Mutating a nanobody against an IS200-like transposase protein

The target is a transposase IS200-like domain-containing protein from Bacteroidales, possibly a single domain of it: MEEKHYTQRKTPRAYFHNYDAGNYFITICTAFKKHYFGEIYHDKMTLSPIGEYCKMQWEQLTAHYPYATVPLFVVMPNHVHAIVCVEKEKNKARYRPTLGIVVGGIKREVSMFARHHGFDFGWQARYHDHIIRNSEDCNRVAEYIENNVARWQQDCFYG

The starting binder is a nanobody of 121 residues: QWQLVESGGGLVQAGGSLRLSCTASGRTISSYHMGWYRQTAGNEREWVAFISTSGITIYADSVKGRFTISRDNAKNTVYLQMNSLKPEDTAVYYCARFEQTSTVRGLRFYWGQGTPVTVSS

The two are predicted to dock like this:
């Protein structure tokens, strides 16, 4: 069994691993959880034009931010979940500031698209991130993302 | 009653053209963004094209350069001109009106009944 103990209130090993991993589970929500990205009907997602543009921005992320990749994401009616992997070697600061630049860029592009085309749209401020620490955690997050549409009615963002 | 009615679907050979129409009854479309979606059996509805109240158009990558959306507010009608059709364009095509709701649900879709398009090889 691996040595698993935190001796004191010092910097836990969890913080050390999180800093070095560079893999994040990201959640970004629309303002007031409004369903700007589309609707789910009979367990099928239909994306709005804003939702389609948002999806495209995630698909093209690495083209705009070569140090970041997105192996998996989902666009839900009022939020996005994504796994974002940031390469440490190209990061000039801590991963968190670099992640904020990437997320902020996508949010800005989607907002500009909506404004340009006369859509009402807004984001909730900031985003939620969870540092993915190991392969078991990654698999749990991936399964959650893959099933999010099917489990929409049980989702904490439902409604 | 307020309704959207699509027409102009049918069977066409690959490389051919069709023009779909979506006519609204009851209320004018002039103050609404409009769009076209398509759906194959067992799949989610896929966005095809969008036209704003001011006539700005955007297209899905899969149809860009081949399809053209337009609107005629006087006739209360939205069109989809489909050129260079491919077998993968086979679907039921739905007209959509977009409406900002007063609830937290935000944007709502109002759908027509759909018009089937079959593109044979």
């Amino acid at each position: 069994m691996e040595e698993k103990h935190y001796t004191q209130r010092k910097t836990p090993r969890a913080y050390f691993h999180n800093y070095d991993a560079g893999n994040y589970f990201i959640t970004i929500c629309t303002a007031f959880k409004k369903h700007y990205f589309g609707e789910i009907y009979h367990d099928k997602m239909t994306l709005s034009p804003i939702g389609e543009y948002c999806k495209m921005q995630w698909e093209q992320l690495t083209a705009h931010y070569p140090y970041a990749t997105v192996p998996l994401f989902v666009v839900m009616p009022n939020h996005v979940h994504a796994i974002v992997c940031v390469e440490k070697e190209k990061n000039k600061a801590r991963y968190r500031p670099t992640l904020g630049i990437v997320v902020g860029g996508i949010k800005r592009e989607v907002s500009m698209f909506a404004r340009h085309h006369g859509f009402d749209f807004g984001w909730q401020a900031r985003y939620h991130d969870h540092i993915i620490r190991n392969s078991e955690d990654c698999n749990r997050v991936a399964e959650y993302i893959e099933n999010n549409v099917a489990r929409w009615q049980q989702d904490c963002f439902y409604g | 009653q307020w309704q959207l009615v699509e027409s102009g679907g049918g069977l066409v050979q690959a490389g051919g053209s069709l023009r779909l129409s979506c006519t609204a009854s009851g209320r004018t479309i002039s103050s609404y963004h409009m769009g076209w979606y398509r759906q194959t059996a067992g799949n989610e509805r896929e966005w095809v094209a969008f036209i704003s109240t001011s006539g700005i158009t955007i297209y899905a990558d899969s149809v860009k350069g081949r399809f053209t959306i337009s609107r005629d507010n006087a006739k209360n009608t939205v069109y989809l001109q489909m050129n260079s059709l491919k077998p993968e364009d086979t679907a039921v095509y739905y007209c959509a009106r977009f409406e900002q709701t007063s609830t937290v649900r935000g944007l709502r879709f109002y759908w027509g009944q759909g018009t089937p398009v079959t593109v044979s090889s």

The site includes two helical stretches of the target, one bearing P49 and the other F113 and H117, with loop residues H35, F119 and D120 and strand residues around T46 nearby. The nanobody meets it with its framework and all three binding loops, CDR1, CDR2 and CDR3. Numbering is sequential along each chain and follows no antibody scheme.

All structures and outcomes here are computed predictions, plausible but not verified by measurement. Each step mutates the parent sequence, meaning the best binder so far, and is compared with it. Residues belong to the binder unless marked as the target's.

1. What happens with I to L at position 58, F to R at position 98 and L to V at position 107? Result: Computed binding goes down. In the parent, I58 rests against target F113 and H117, F98 covers target P49, and L107 only grazes the surface. The variant has no reliable placement. A charged arginine may suit the nonpolar proline ring poorly, but the three mutations cannot be separated.

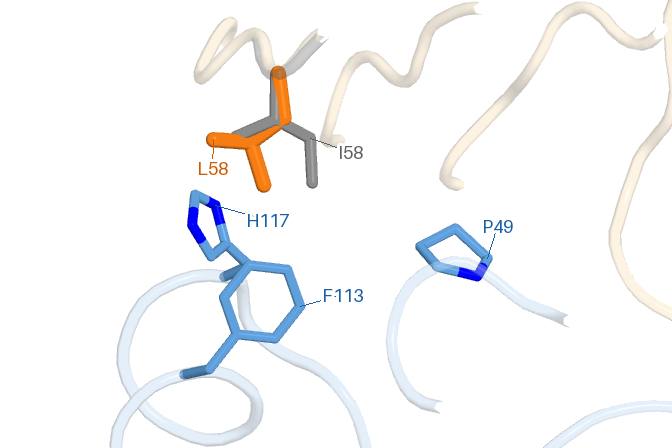
I to L at position 58, overlaid on the parent pose near target P49, F113 and H117, with the old side chain gray, the new one orange and target residues blue. Throughout, dashed lines are the polar contacts of just the one model drawn; some don't hold up in repeat predictions, and the text doesn't count them.

2. Does F to Y at position 98 make a difference? Result: Computed binding stays about level, and the parent is kept. Both rings lie against target P49 from CDR3, and the added hydroxyl finds no partner on the target.

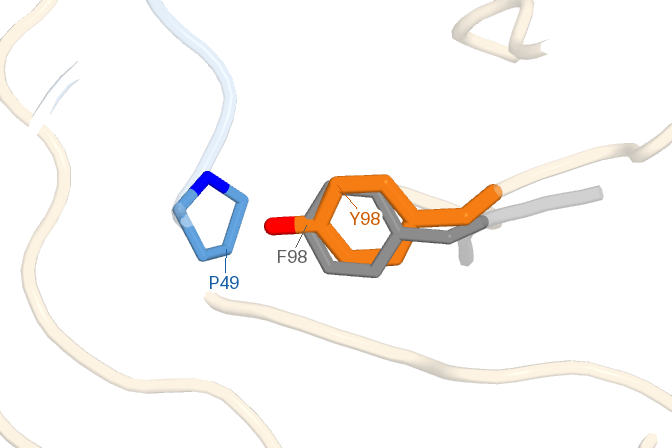
F to Y at position 98, beside target P49.

3. What follows from F to R at position 98, L to I at position 107 and F to W at position 109? Result: These CDR3 mutations lower computed binding, and the binder's placement becomes uncertain. Arginine again replaces the ring on target P49, while a larger tryptophan replaces the one on target G38, E39 and S48. Either charge or bulk could be responsible.

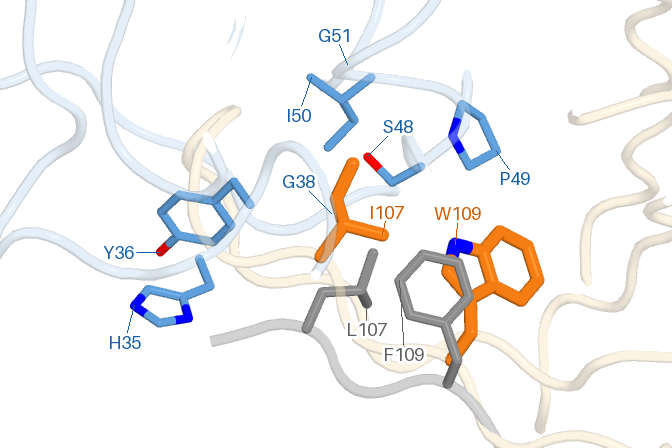
F to W at position 109 and L to I at position 107, overlaid on the parent pose near target H35, Y36, G38 and S48.

4. How does the binder fare with R to E at position 105, G to A at position 106 and F to Y at position 109? Result: Computed binding falls. R105 had leaned on target H35 and shared a backbone hydrogen bond with it. No dependable complex emerges, so the reversed charge, the reduced flexibility at 106 and the hydroxyl at 109 all remain possible causes.

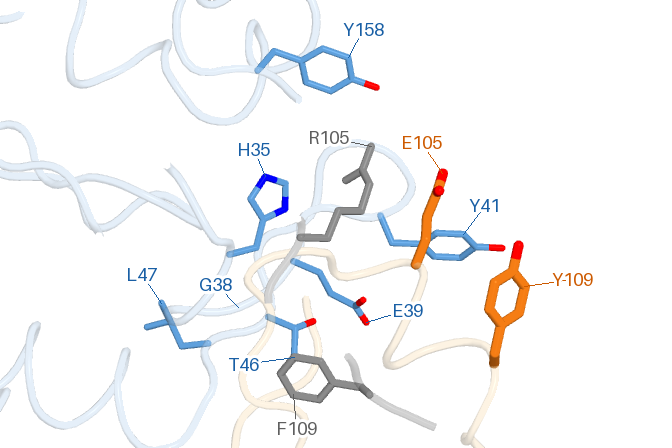
F to Y at position 109 and R to E at position 105, overlaid on the parent pose near target H35, E39 and Y41.

5. What about I to K at position 56, F to G at position 98 and R to P at position 105? Result: Computed binding drops, with no clear docking position. Lysine puts a charge where I56 brushed target H116 and H117, glycine removes the side chain covering target P49, and proline constrains the backbone that paired with target H35. Any of these might matter.

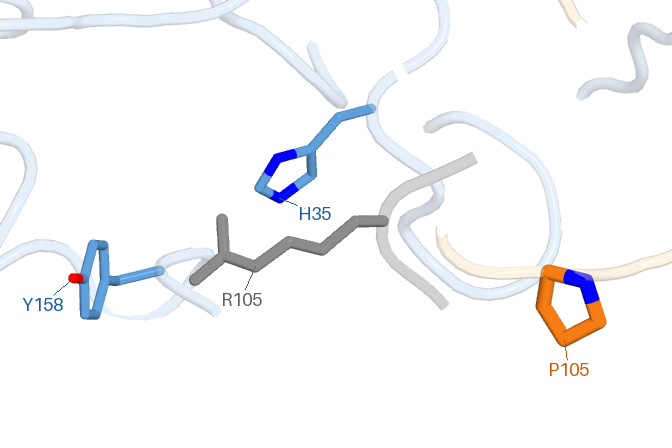
R to P at position 105, overlaid on the parent pose near target H35 and Y158.

6. What does T to G at position 103 do? Result: Computed binding is essentially unchanged, so the mutation is not kept. Either residue only skims target K34. Elsewhere in CDR3, L107 gains contact with target Y36 while R105 loses its backbone bond to target H35, changes that may offset each other.

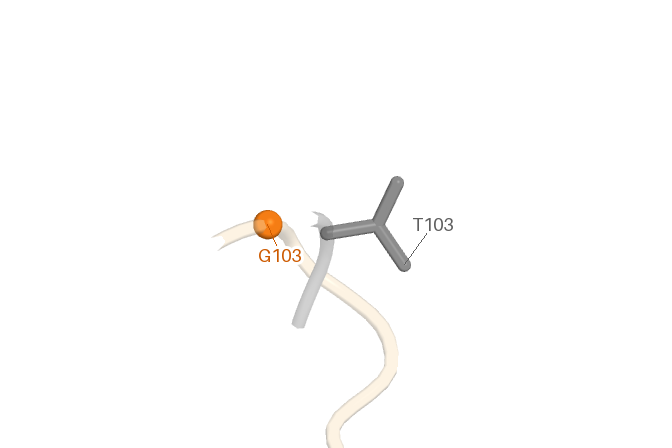
T to G at position 103, with no target residue close enough to draw.

7. What is the effect of R to P at position 105 alone? Result: Computed binding goes down, and the binder cannot be placed with confidence. Proline lacks a backbone NH, restricts the loop's shape and replaces a long side chain, so it plausibly disturbs both the hydrogen bond and the packing with target H35.

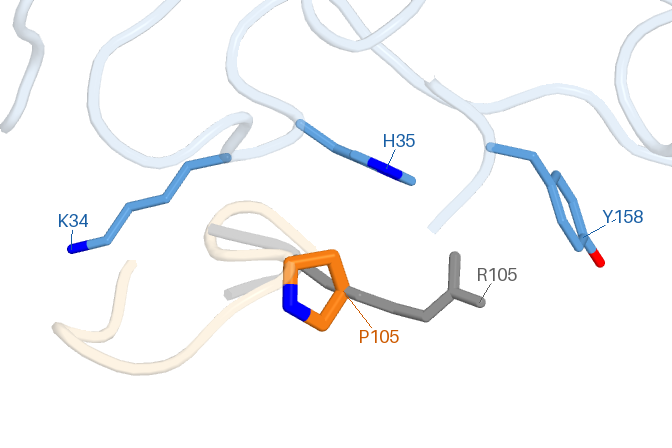
R to P at position 105, near target K34, H35 and Y158.

8. And F to P at position 98? Result: This lowers computed binding and leaves the complex unresolved. Tyrosine preserves the contact with target P49 in step 2, whereas proline probably reaches less far or distorts the base of CDR3.

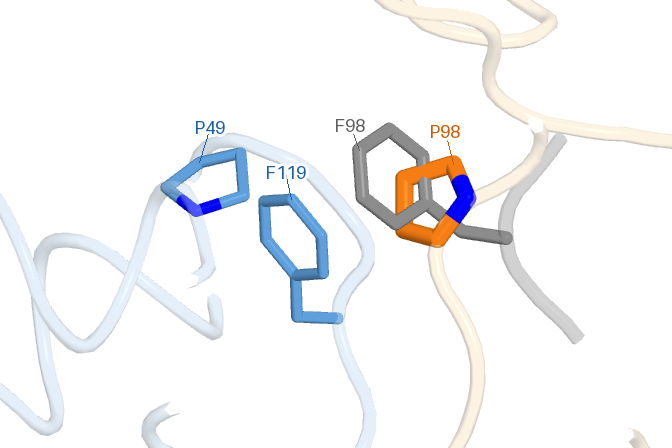
F to P at position 98, overlaid on the parent pose near target P49 and F119.

9. How does I to V at position 58 compare? Result: Computed binding holds roughly steady, and I58 stays. Valine, one carbon smaller, still meets target F113 and H117, and F50 gains contact with target H117. This CDR2 position appears to accept either branched side chain.

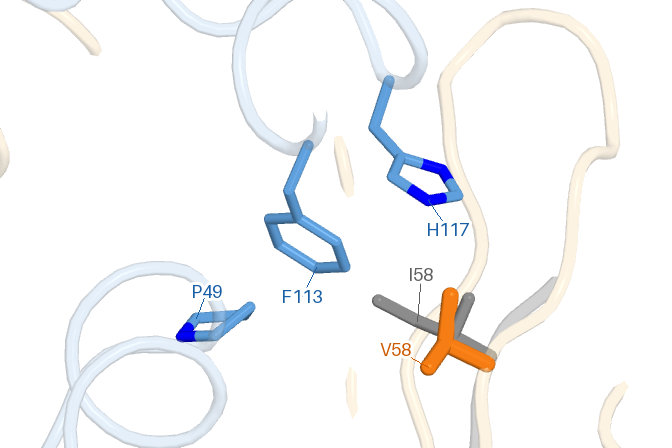
I to V at position 58, near target P49, F113 and H117.

10. What comes of H to N at position 33, G to Y at position 106 and L to S at position 107? Result: Computed binding declines. In CDR1, H33 had hydrogen-bonded to the backbone of target G118 and rested on target F119. The variant's contacts cannot be trusted, but losing that ring, adding bulk at 106 or making 107 polar could each contribute.

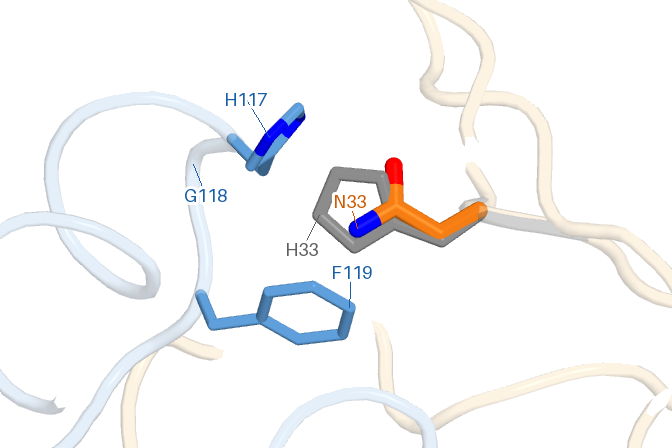
H to N at position 33, overlaid on the parent pose near target H117, G118 and F119.

11. What happens with H to T at position 33, S to K at position 52 and Q to N at position 100? Result: Computed binding goes down, and no convincing pose is found. The side chains that reached target F119 and D120 both shrink, while a long lysine replaces the serine near target H117. Lost reach and crowding are both possible explanations.

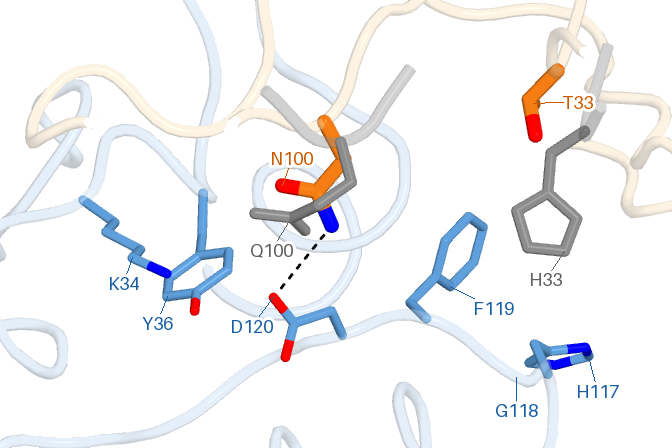
Q to N at position 100 and H to T at position 33, near target H117, G118, F119 and D120.

12. What does H to Y at position 33 do? Result: Computed binding goes up sharply, and this variant becomes the parent sequence. Y33 gives up the hydrogen bond to target G118 but lies against both target H117 and F119. W47 gains target M56, F50 trades target F119 for target S48 and E52, and I58 loses target H117. The larger aromatic side chain seems to fill this ring-rich patch better and resettle its neighbours.

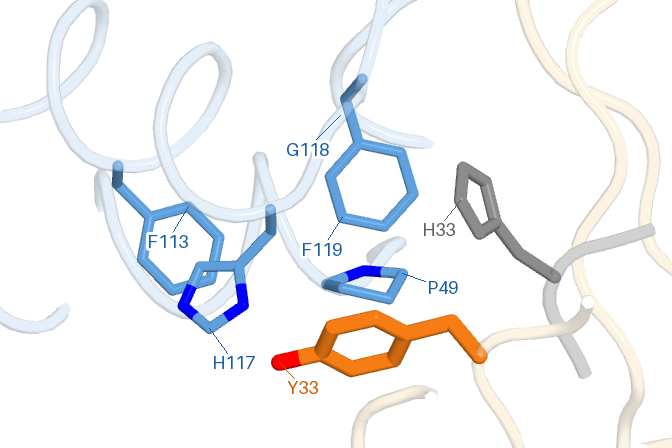
H to Y at position 33, near target P49, F113, H117, G118 and F119.

13. What follows from T to Y at position 103? Result: Computed binding falls steeply. T103 only grazed target K34, and tyrosine makes no lasting contact. Elsewhere, G42 loses its backbone hydrogen bond to target K44, and F109 loses contact with target L47. The local contacts do not explain so large a drop.

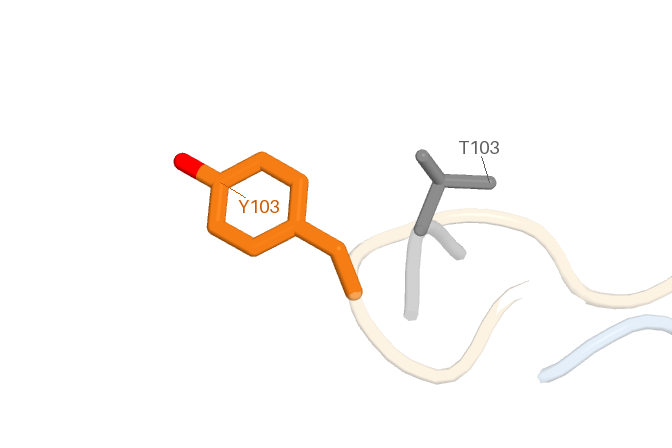
T to Y at position 103, with no target residue close enough to draw.

14. How does the binder fare with Y to E at position 33, S to G at position 52 and S to G at position 102? Result: Computed binding goes far down, with no reliable placement. Glutamate puts a negative charge where a ring met target H117 and F119, a likely cost. The serines had little contact with the target, though the glycines might also loosen their loops.

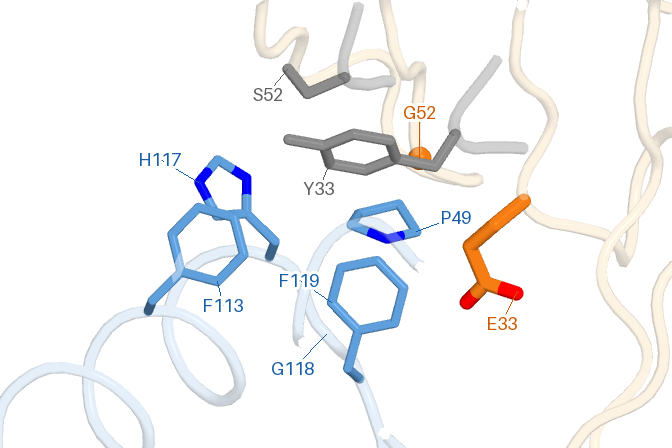
Y to E at position 33 and S to G at position 52, near target F113, H117 and F119.

15. What about Y to H at position 33, F to M at position 98 and L to F at position 107? Result: There is a large fall in computed binding, and the pose is uncertain. Histidine undoes step 12, which may explain much of the loss. The effects of a flexible methionine by target P49 and a ring near target S48 cannot be read separately.

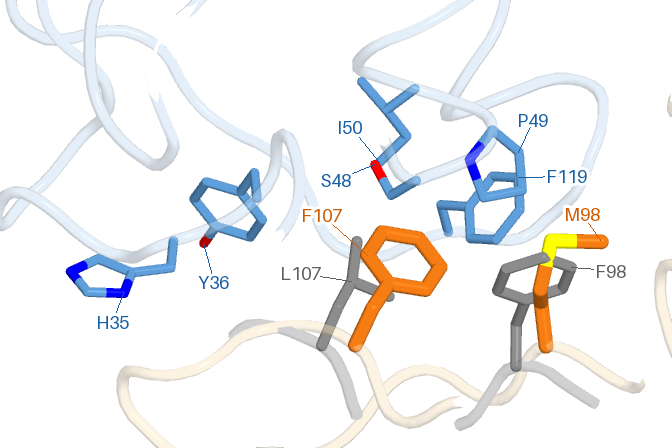
L to F at position 107 and F to M at position 98, near target S48, P49, I50 and F119.

16. What comes of S to Y at position 52, Q to H at position 100 and V to E at position 104? Result: Computed binding drops greatly. In the current parent, Q100 touches target F119 and D120 and hydrogen-bonds to the latter's backbone, while V104 pairs backbone to backbone with target H35. The variant gives no trustworthy complex. These links may be disturbed, or tyrosine may crowd target H117.

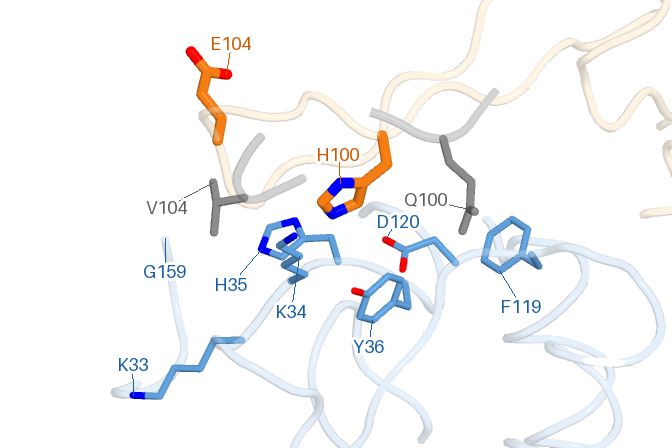
Q to H at position 100 and V to E at position 104, near target K34, H35, F119 and D120.

17. What happens with F to I at position 98, T to G at position 103 and L to F at position 107? Result: Computed binding rises greatly, and all three mutations pass into the parent sequence. Where leucine hardly reached the surface, F107 sits against target S48, P49, I50 and F119. I98 keeps the contact with target P49, and G103 only skims target K34. I58 gains target Y53, V104 settles against target H35, and D61 hydrogen-bonds to target Q60, while framework residues Y37 and G42 lose their links to the target strand. Filling a largely nonpolar patch with F107 is an attractive explanation, but that mutation is never tested alone. It also appears in step 15, so any benefit may depend on the residues at 33, 98 and 103.

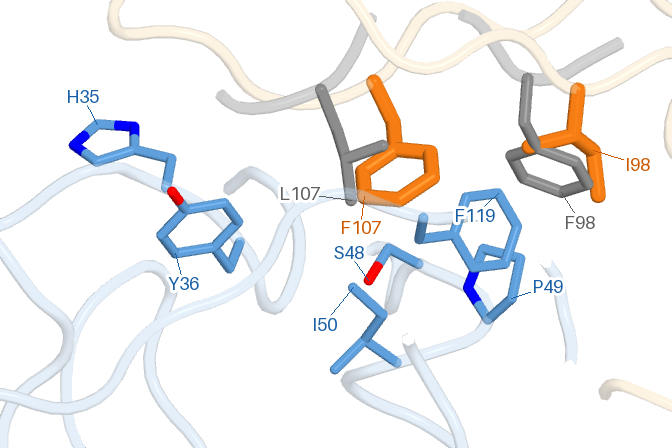
L to F at position 107 and F to I at position 98, near target S48, P49, I50 and F119.

18. What follows from Y to H at position 33, I to G at position 56 and G to S at position 103? Result: Computed binding goes down sharply. In the parent, Y33 touches target P49, H117 and F119 and hydrogen-bonds to target H117, whereas H33 keeps only target F119. Glycine removes nearly all the contact I56 made with target H116 and H117, and position 103 stays marginal. F50 shifts from target E52 to target F119. Thinner coverage around target H117 probably explains the loss, though no mutation is isolated.

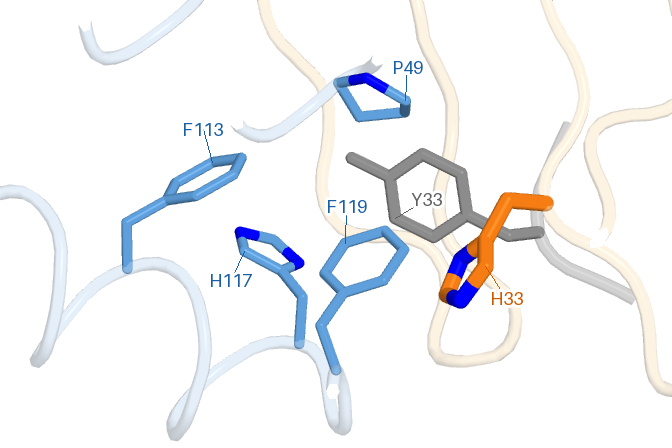
Y to H at position 33, near target P49, F113, H117 and F119.

The best design overall comes from step 17, with computed binding far above that of the start. It carries Y33, I98, G103 and F107: QWQLVESGGGLVQAGGSLRLSCTASGRTISSYYMGWYRQTAGNEREWVAFISTSGITIYADSVKGRFTISRDNAKNTVYLQMNSLKPEDTAVYYCARIEQTSGVRGFRFYWGQGTPVTVSS

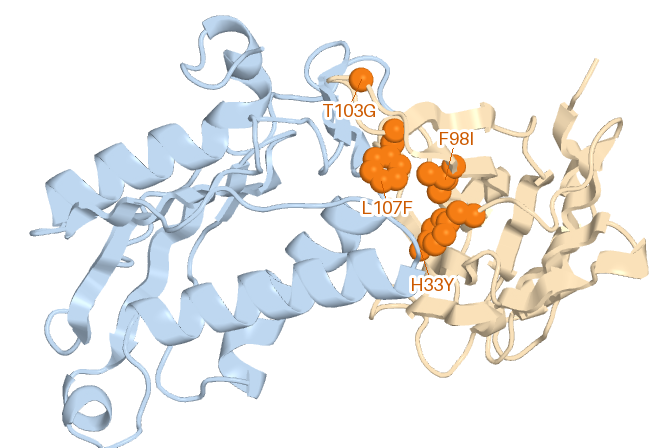
The final complex, with the target pale blue, the binder pale orange and side chains that differ from the start as orange spheres.

The predictions favor a binder that covers target P49, H117 and F119 with aromatic and nonpolar side chains. Tyrosine at 33 has the clearest support, since it raises computed binding on its own. Phenylalanine at 107, isoleucine at 98 and glycine at 103 are favored as a group. Position 98 accommodates F, Y or I in the backgrounds tested, position 58 takes I or V against target F113, and I56 covers target H116 and H117. W47 and F50 extend the aromatic surface to target E52 and M56.

Polar contacts surround this core in the final model. Q100 hydrogen-bonds to the backbone of target D120, the backbones of V104 and G106 pair with target H35, R105 forms a salt bridge with target E39, and D61 bonds to target Q60.

The predictions disfavor proline at 98 or 105, tyrosine at 103 and a return to histidine at 33. Less certainly, because they appear only in combinations, they also argue against arginine at 98, small polar or acidic residues at 33, and replacing Q100.